Side-chain substitutions in a minibinder against a Planctomycetia transaminase

The target is adenosylmethionine--8-amino-7-oxononanoate transaminase from Planctomycetia.

Target sequence, possibly a single domain of the protein: MAAKLVGSITAISESGDLISDISHDQLADAPRDEKTTITCDEHRTLGIYPADHQQPEMTYVAVMGGSGFLELCIVGESAAAFLGIRPGAKVEISW

Starting minibinder sequence: SSVVERAQEWAEIMRNAYENGGEGAEEIFASERVRREVYEFLDEMAKLSPRLARLLRKEFSRAFDDPRGHARNPNAIGAVVFALRKFLKEVLQ

Predicted starting complex, target first:
Amino acid sequence: MAAKLVGSITAISESGDLISDISHDQLADAPRDEKTTITCDEHRTLGIYPADHQQPEMTYVAVMGGSGFLELCIVGESAAAFLGIRPGAKVEISW
Amino acid sequence: SSVVERAQEWAEIMRNAYENGGEGAEEIFASERVRREVYEFLDEMAKLSPRLARLLRKEFSRAFDDPRGHARNPNAIGAVVFALRKFLKEVLQ
């Protein structure tokens, strides 16, 4: 059966990454691969990546950041500015 | 059609593939006619945005060299979508 977590964007980093309130511990049972879908507003991405990932420029990725929370990033861009996402936006994670 | 119109068309094609988990993308990138059309489009795009054209050339080249592998990587498909969207934002402002 499908599993789901719901959280929100709480902050925007200096580089424009979207920081959520979804912790590493809340994601303990979530696969890190393409089975896991992360949705914020109309934007979705698959999988959860480590902070040292080598994803290409312009890739929209969910990252377990140094903050200890799930972050939404666009490599080489401000995700907040590019996607128009603001603090308070709902984040859904499903698998 | 113009480079803007072709970018809009490719952005729609790739957005549909992105939303459908790569379905249909393998057949598109297996086509030599499509490969020629895309590279011609990227040459025209490079006149306006060399950086984004270079990035898209890299991603499309990977797609044409391995259509199945590309279709199975939705984040690679997504990178093409977002680069095309950025190009359109830059030229339509």

Every structure here is predicted, and every binding outcome is computed from those structures rather than measured.

The first mutant carries L55I, in helix 4 of the binder. The starting design cannot be placed reliably on the target, so what L55 touches is unknown. Where L55I is made, the binder's predicted affinity climbs. I55 rests against target E57 and M58. Isoleucine is the same size as leucine but branches closer to the backbone, so the benefit probably comes from shape. This mutant becomes the template, the design on which further substitutions are made and against which they are judged.

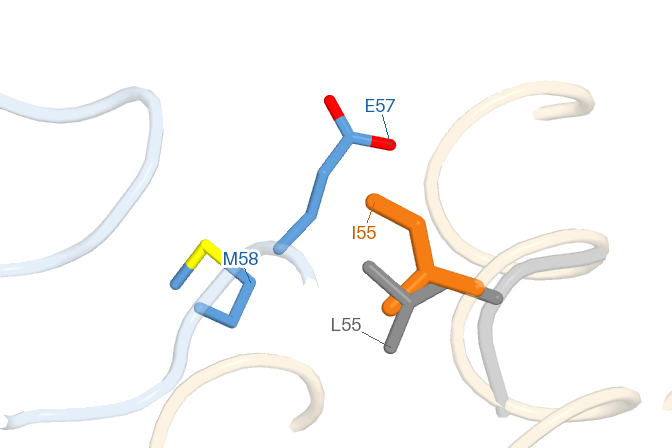
L55I beside target E57 and M58, with the old side chain in gray, the new one in orange and target residues in blue. These views use one predicted model apiece and draw its polar contacts as dashes; the discussion ignores those that don't recur across predictions.

F82Y adds a hydroxyl to binder F82, a helix 6 residue that sits against Y60, L83 and the target's own F82. Introducing F82Y is predicted to lower binding. The tyrosine keeps those neighbors, but binder A83 loses contact with target M58, and binder R85 with target F82. A polar hydroxyl may be awkward in this hydrophobic patch, disturbing how the rest of the helix lies. The template keeps its phenylalanine.

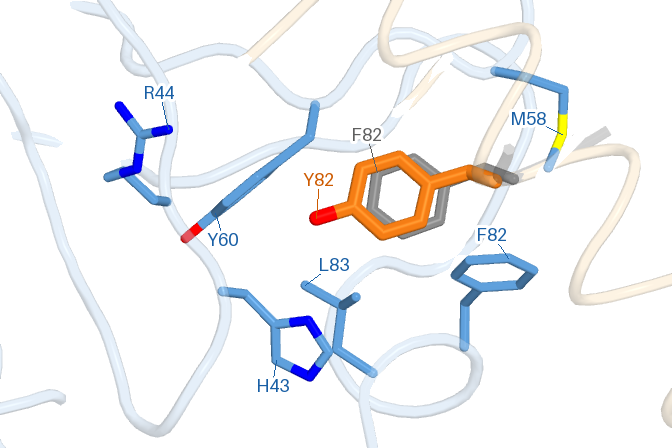
Binder F82Y among target H43, R44, M58, Y60, F82 and L83.

R62D reverses the charge of a helix 4 arginine that only grazes target P56. The computed outcome is a loss of binding. D62 finds no lasting partner on the target, and the salt bridge from binder R54 to target E57 disappears. Aspartate is probably too short to reach the proline, and its negative charge may be unwelcome near the loop that carries E57. R62 stays.

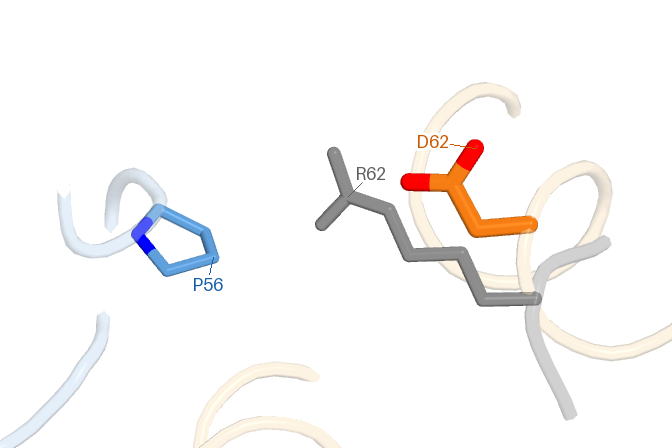
Binder R62D with target P56.

R54K exchanges one positive residue for another in helix 4, at the arginine that pairs with target E57. The variant's predicted affinity decreases. K54 makes no consistent contact with the target. Binder R51 also loses a salt bridge to target E77, and binder E59 comes away from target P56. Charge alone seems insufficient here: arginine reaches farther than lysine, and its flat guanidinium group is well shaped to meet a carboxylate. The template is unchanged.

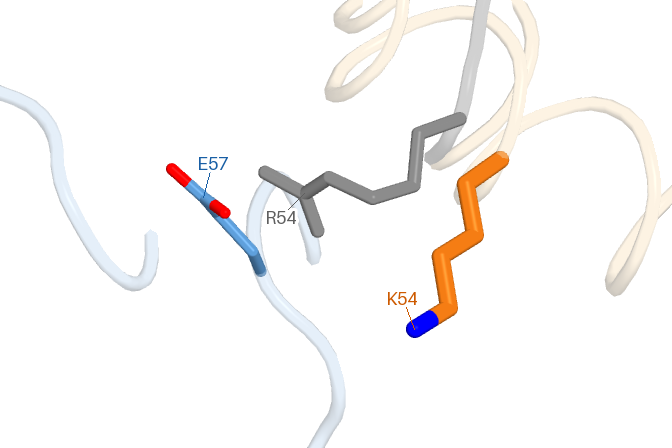
Binder R54K with target E57.

Next is N75R, in helix 6, where the asparagine hydrogen bonds to target T45 and to the backbone of target L46. Modelled affinity for the target worsens. The arginine keeps the backbone bond, gives up T45, bonds to target Y49 and lies against Y49 and T59. Elsewhere, binder K86 meets target M58, while binder E59, A83 and R85 part from target P56, M58 and F82, respectively. The long side chain may win its local contacts at the expense of the wider fit, and it is not carried forward.

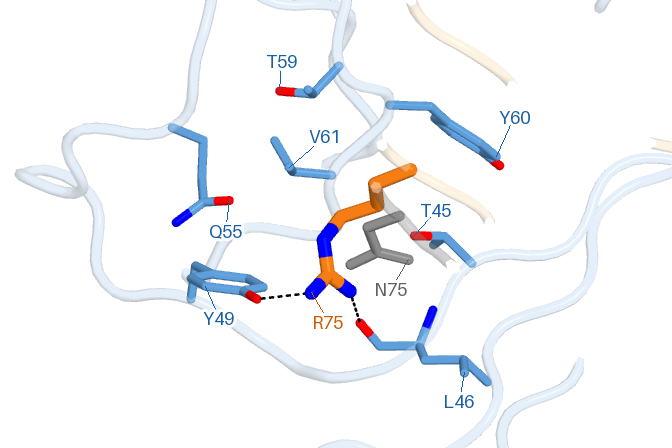
Binder N75R with nearby target residues, including T45, L46, Y49 and T59.

E59L replaces a helix 4 glutamate that leans on target P56. With this substitution, predicted affinity rises. L59 touches the same proline, and binder K86 gains a contact with target M58. A plausible reason is that leucine suits the nonpolar proline ring while removing a negative charge from the neighborhood of target E57. The template now carries L55I/E59L.

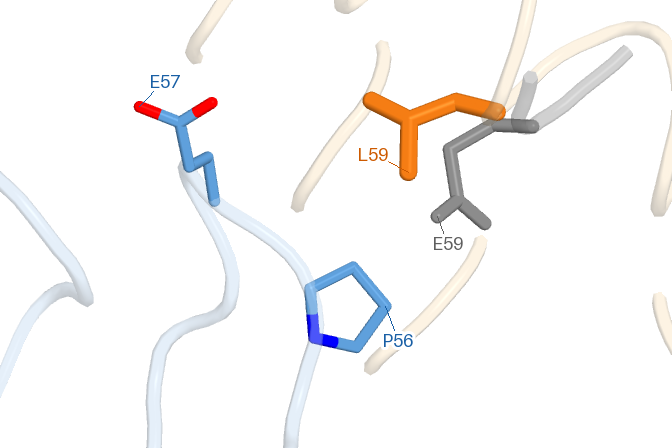
Binder E59L beside target P56 and E57.

L59F puts an aromatic ring in place of that leucine, which lies against target P56. Introducing L59F is expected to weaken binding. F59 holds no stable contact with the target. Taken with the glutamate result, this suggests that the position needs more than hydrophobicity: leucine can settle against the proline, whereas a larger, stiffer ring apparently cannot. L59 remains in the template.

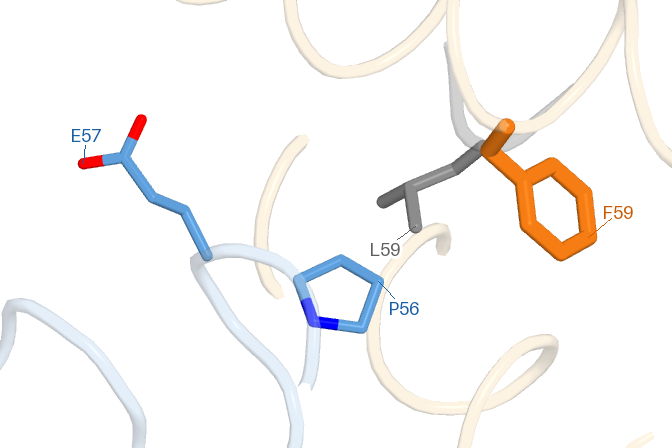
Binder L59F beside target P56 and E57.

N75L removes the side-chain amide of binder N75, which touches target T45 and hydrogen bonds to it and to the L46 backbone. The predicted outcome is no real change in binding. Leucine forms neither bond and instead nestles against target L46, Y49 and T59. Nonpolar contact from a side chain of similar size seems to compensate for the missing polar interactions. With no clear advantage to leucine, the template keeps N75.

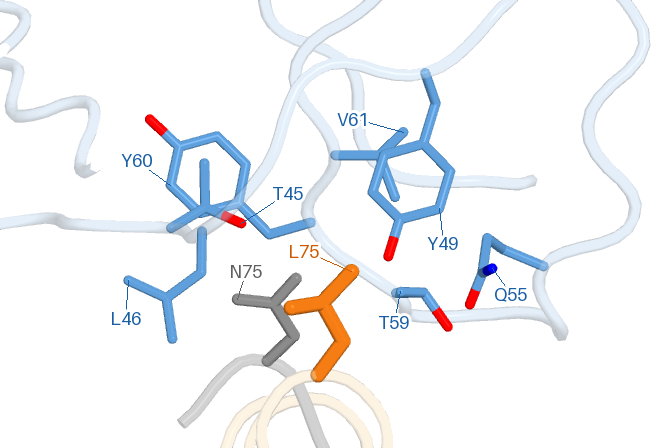
Binder N75L with nearby target residues, including T45, L46, Y49 and T59.

Y18Q changes a tyrosine in binder helix 1 that hydrogen bonds to the backbone of target R44. The variant's computed affinity falls sharply. Q18 has no persistent contact with the target. Binder K86 separates from target M58 and E77, although binder I55 picks up M58. Glutamine can donate hydrogen bonds too, but it probably lacks the reach and rigidity with which the tyrosine ring presents its hydroxyl. Y18 is retained.

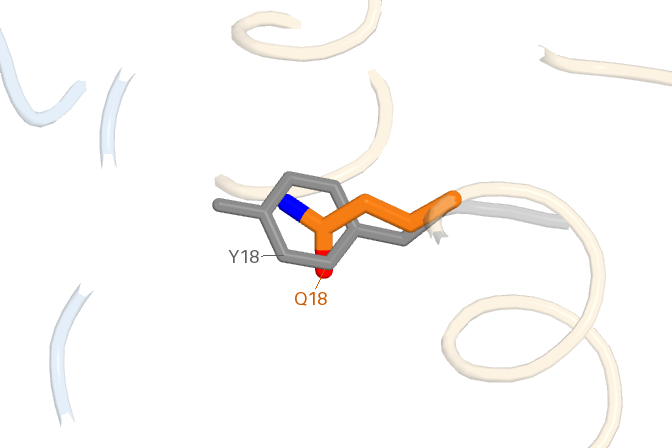
Binder Y18Q, with the old binder laid onto the new pose and no target residue near enough to be drawn.

The next substitution is A79E, at a helix 6 alanine tucked against target M58 and T59. Predicted affinity for the target worsens greatly. The mutant has no dependable bound arrangement, so there are no new contacts to explain the result. The likely difficulty is that a space suited to a methyl group cannot take a longer, charged side chain, which would both crowd the target and be costly to remove from water. The template keeps A79.

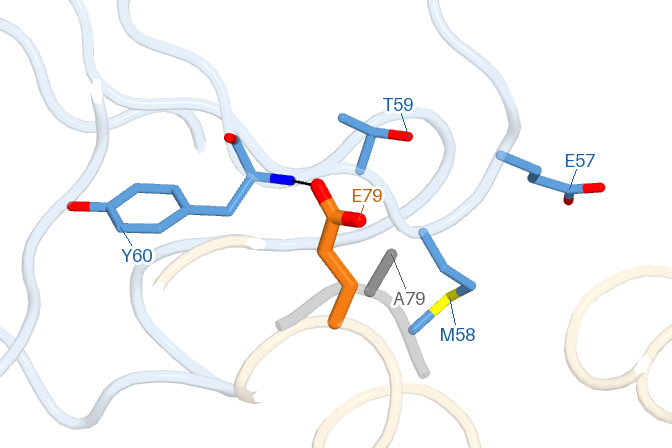
Binder A79E with target E57, M58, T59 and Y60.

K89R alters a lysine farther along helix 6 that has no regular partner on the target. Where K89R is made, modelled affinity climbs steeply. R89 hydrogen bonds to the backbone of target F82 and also lies against that residue. Since the charge is unchanged, the gain probably comes from arginine's extra reach and its broad, flat end group, echoing the preference at binder position 54. The template becomes L55I/E59L/K89R.

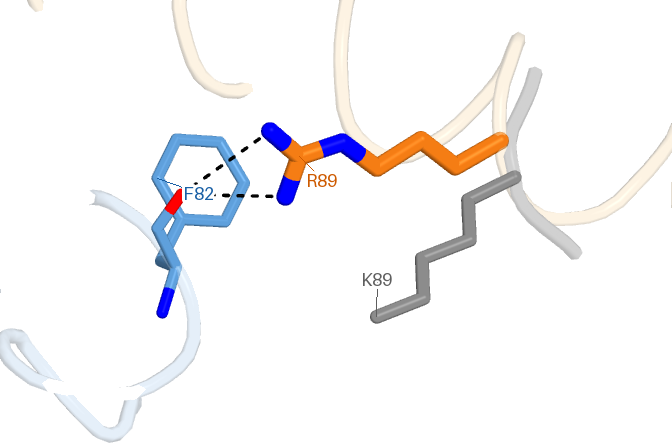
Binder K89R with target F82.

F82I swaps the ring of binder F82 for a branched aliphatic side chain. In the current template, that ring contacts target Y60, I74, F82 and L83. Introducing F82I is predicted to lower binding a great deal. Isoleucine keeps the other neighbors but misses I74, and the binder shifts on the target. Binder Y18 loses its bond to the target R44 backbone, and binder R51 and I55 lose, respectively, a salt bridge and a contact with target E57. In exchange, binder K58 pairs with E57, and binder I55 and L59 meet target M58. The smaller side chain seems unable to hold the binder in its former seat, and it is not kept.

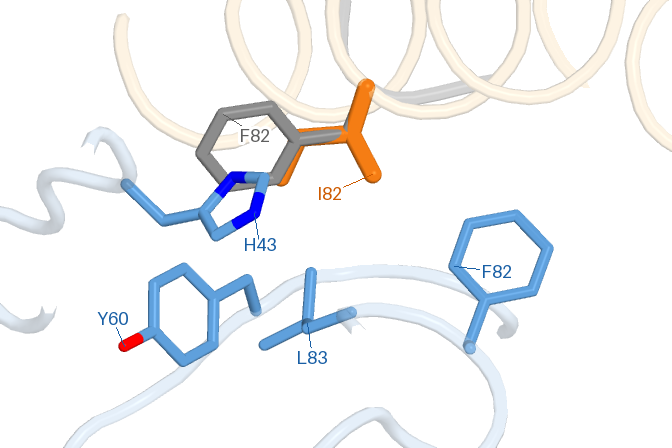
Binder F82I with target H43, Y60, F82 and L83, the old binder laid onto the new pose.

F82L places leucine at the same binder position, again removing the ring that meets target Y60, I74, F82 and L83. The computed outcome is a large loss of binding. Of those neighbors, leucine touches only target F82. With tyrosine, isoleucine and leucine all falling short, the patch appears to prefer a large, flat, wholly nonpolar side chain. Phenylalanine stays.

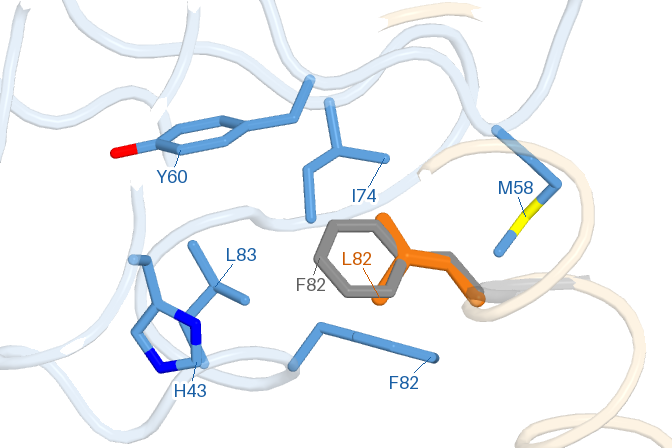
Binder F82L among target H43, M58, Y60, I74, F82 and L83.

N75Y brings an aromatic side chain to the helix 6 position where asparagine bonds to target T45 and the L46 backbone. The variant's predicted affinity drops markedly. No trustworthy placement on the target emerges, so contacts offer no explanation. The other mutants at this position suggest a size limit: compact leucine is tolerated, long but flexible arginine does worse, and a bulky, rigid tyrosine may have nowhere to go. The template again keeps N75.

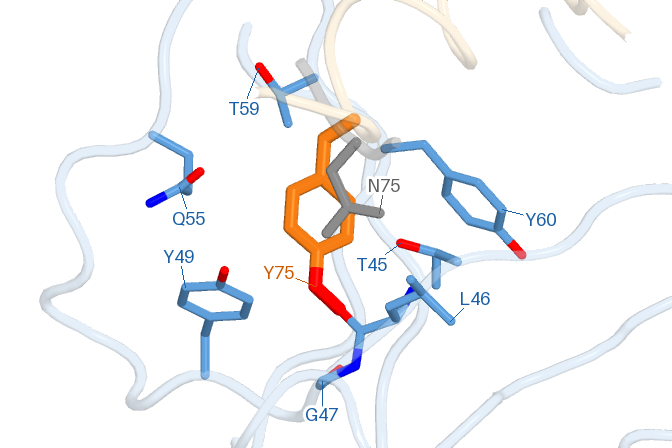
Binder N75Y with nearby target residues, including T45, L46, G47, Y49 and T59.

R85V shortens a helix 6 side chain that rests on target F82 and removes its charge. Modelled affinity for the target improves. V85 touches the same residue, so the contacts alone do not account for the gain. A small nonpolar side chain may meet the target's ring without the cost of immobilizing a long, charged one. R85V joins the template.

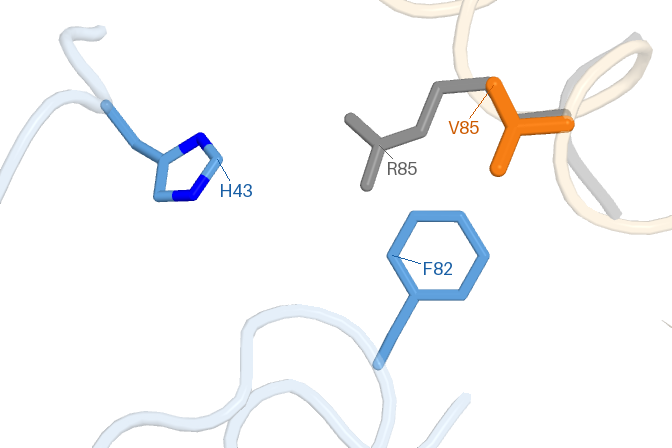
Binder R85V with target H43 and F82.

V85F enlarges that valine, which sits against target F82. With this substitution, predicted affinity declines. F85 only brushes the target's ring, even though binder R51 gains a salt bridge to target E77 and binder A79 and K86 gain contacts with target M58. As at binder position 59, the larger hydrophobic residue seems to fit less well, and contacts added elsewhere do not make up for it. V85 is retained.

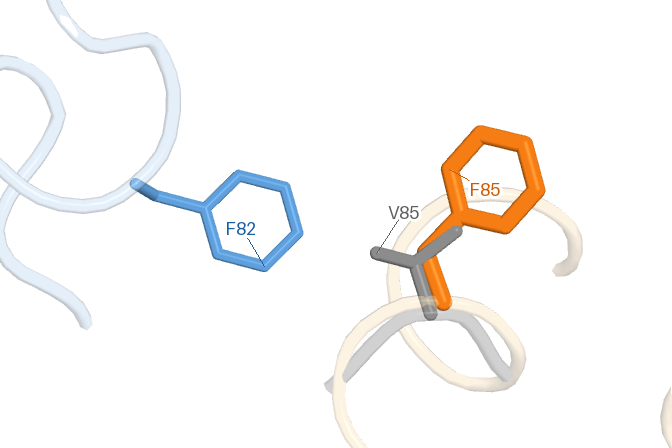
Binder V85F with target F82.

The best design in the series is L55I/E59L/R85V/K89R. It has a confidently modelled interface and is predicted to bind far better than the starting design.

Final sequence: SSVVERAQEWAEIMRNAYENGGEGAEEIFASERVRREVYEFLDEMAKLSPRLARILRKLFSRAFDDPRGHARNPNAIGAVVFALVKFLREVLQ

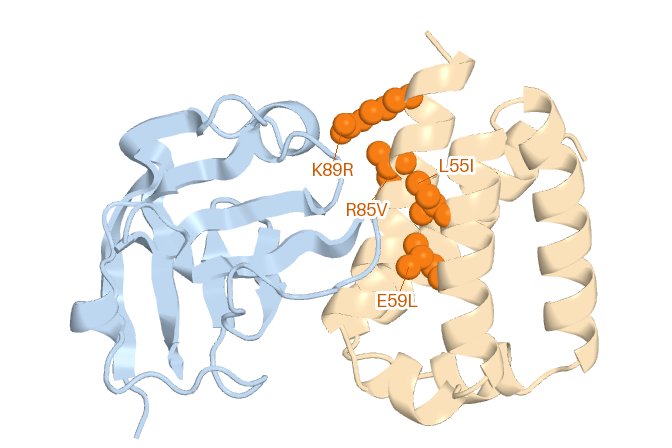
The whole final complex, with the target in pale blue, the binder in pale orange and the side chains that differ from the start as orange spheres.

The predictions favor a binder whose helix 6 carries most of the interface. Binder position 82 needs phenylalanine against target Y60, I74, F82 and L83. Around it, a compact valine at 85 and an arginine at 89 both engage target F82, the arginine also bonding to its backbone. Binder position 79, against target T59, does far better with alanine than with glutamate. Position 75 takes a modestly sized residue, either asparagine for hydrogen bonds to target T45 and L46 or leucine for nonpolar contact. In the final model, binder P74 meets target L46, binder A83 meets target M58, and binder K86 touches target F82 and forms a salt bridge with E77, though no mutant tests these positions.

Outside helix 6, the predictions favor tyrosine at binder position 18 to reach the target R44 backbone. Helix 4 is best matched to the target's P56 and E57 loop by arginine at 54 for the salt bridge, isoleucine at 55, leucine at 59 and arginine at 62. The binder choices they disfavor are acidic residues at 59, 62 and 79, lysine at 54 and 89, glutamine at 18, aromatic rings at 59, 75 and 85, arginine at 75 and 85, and either losing the ring or adding a hydroxyl at 82.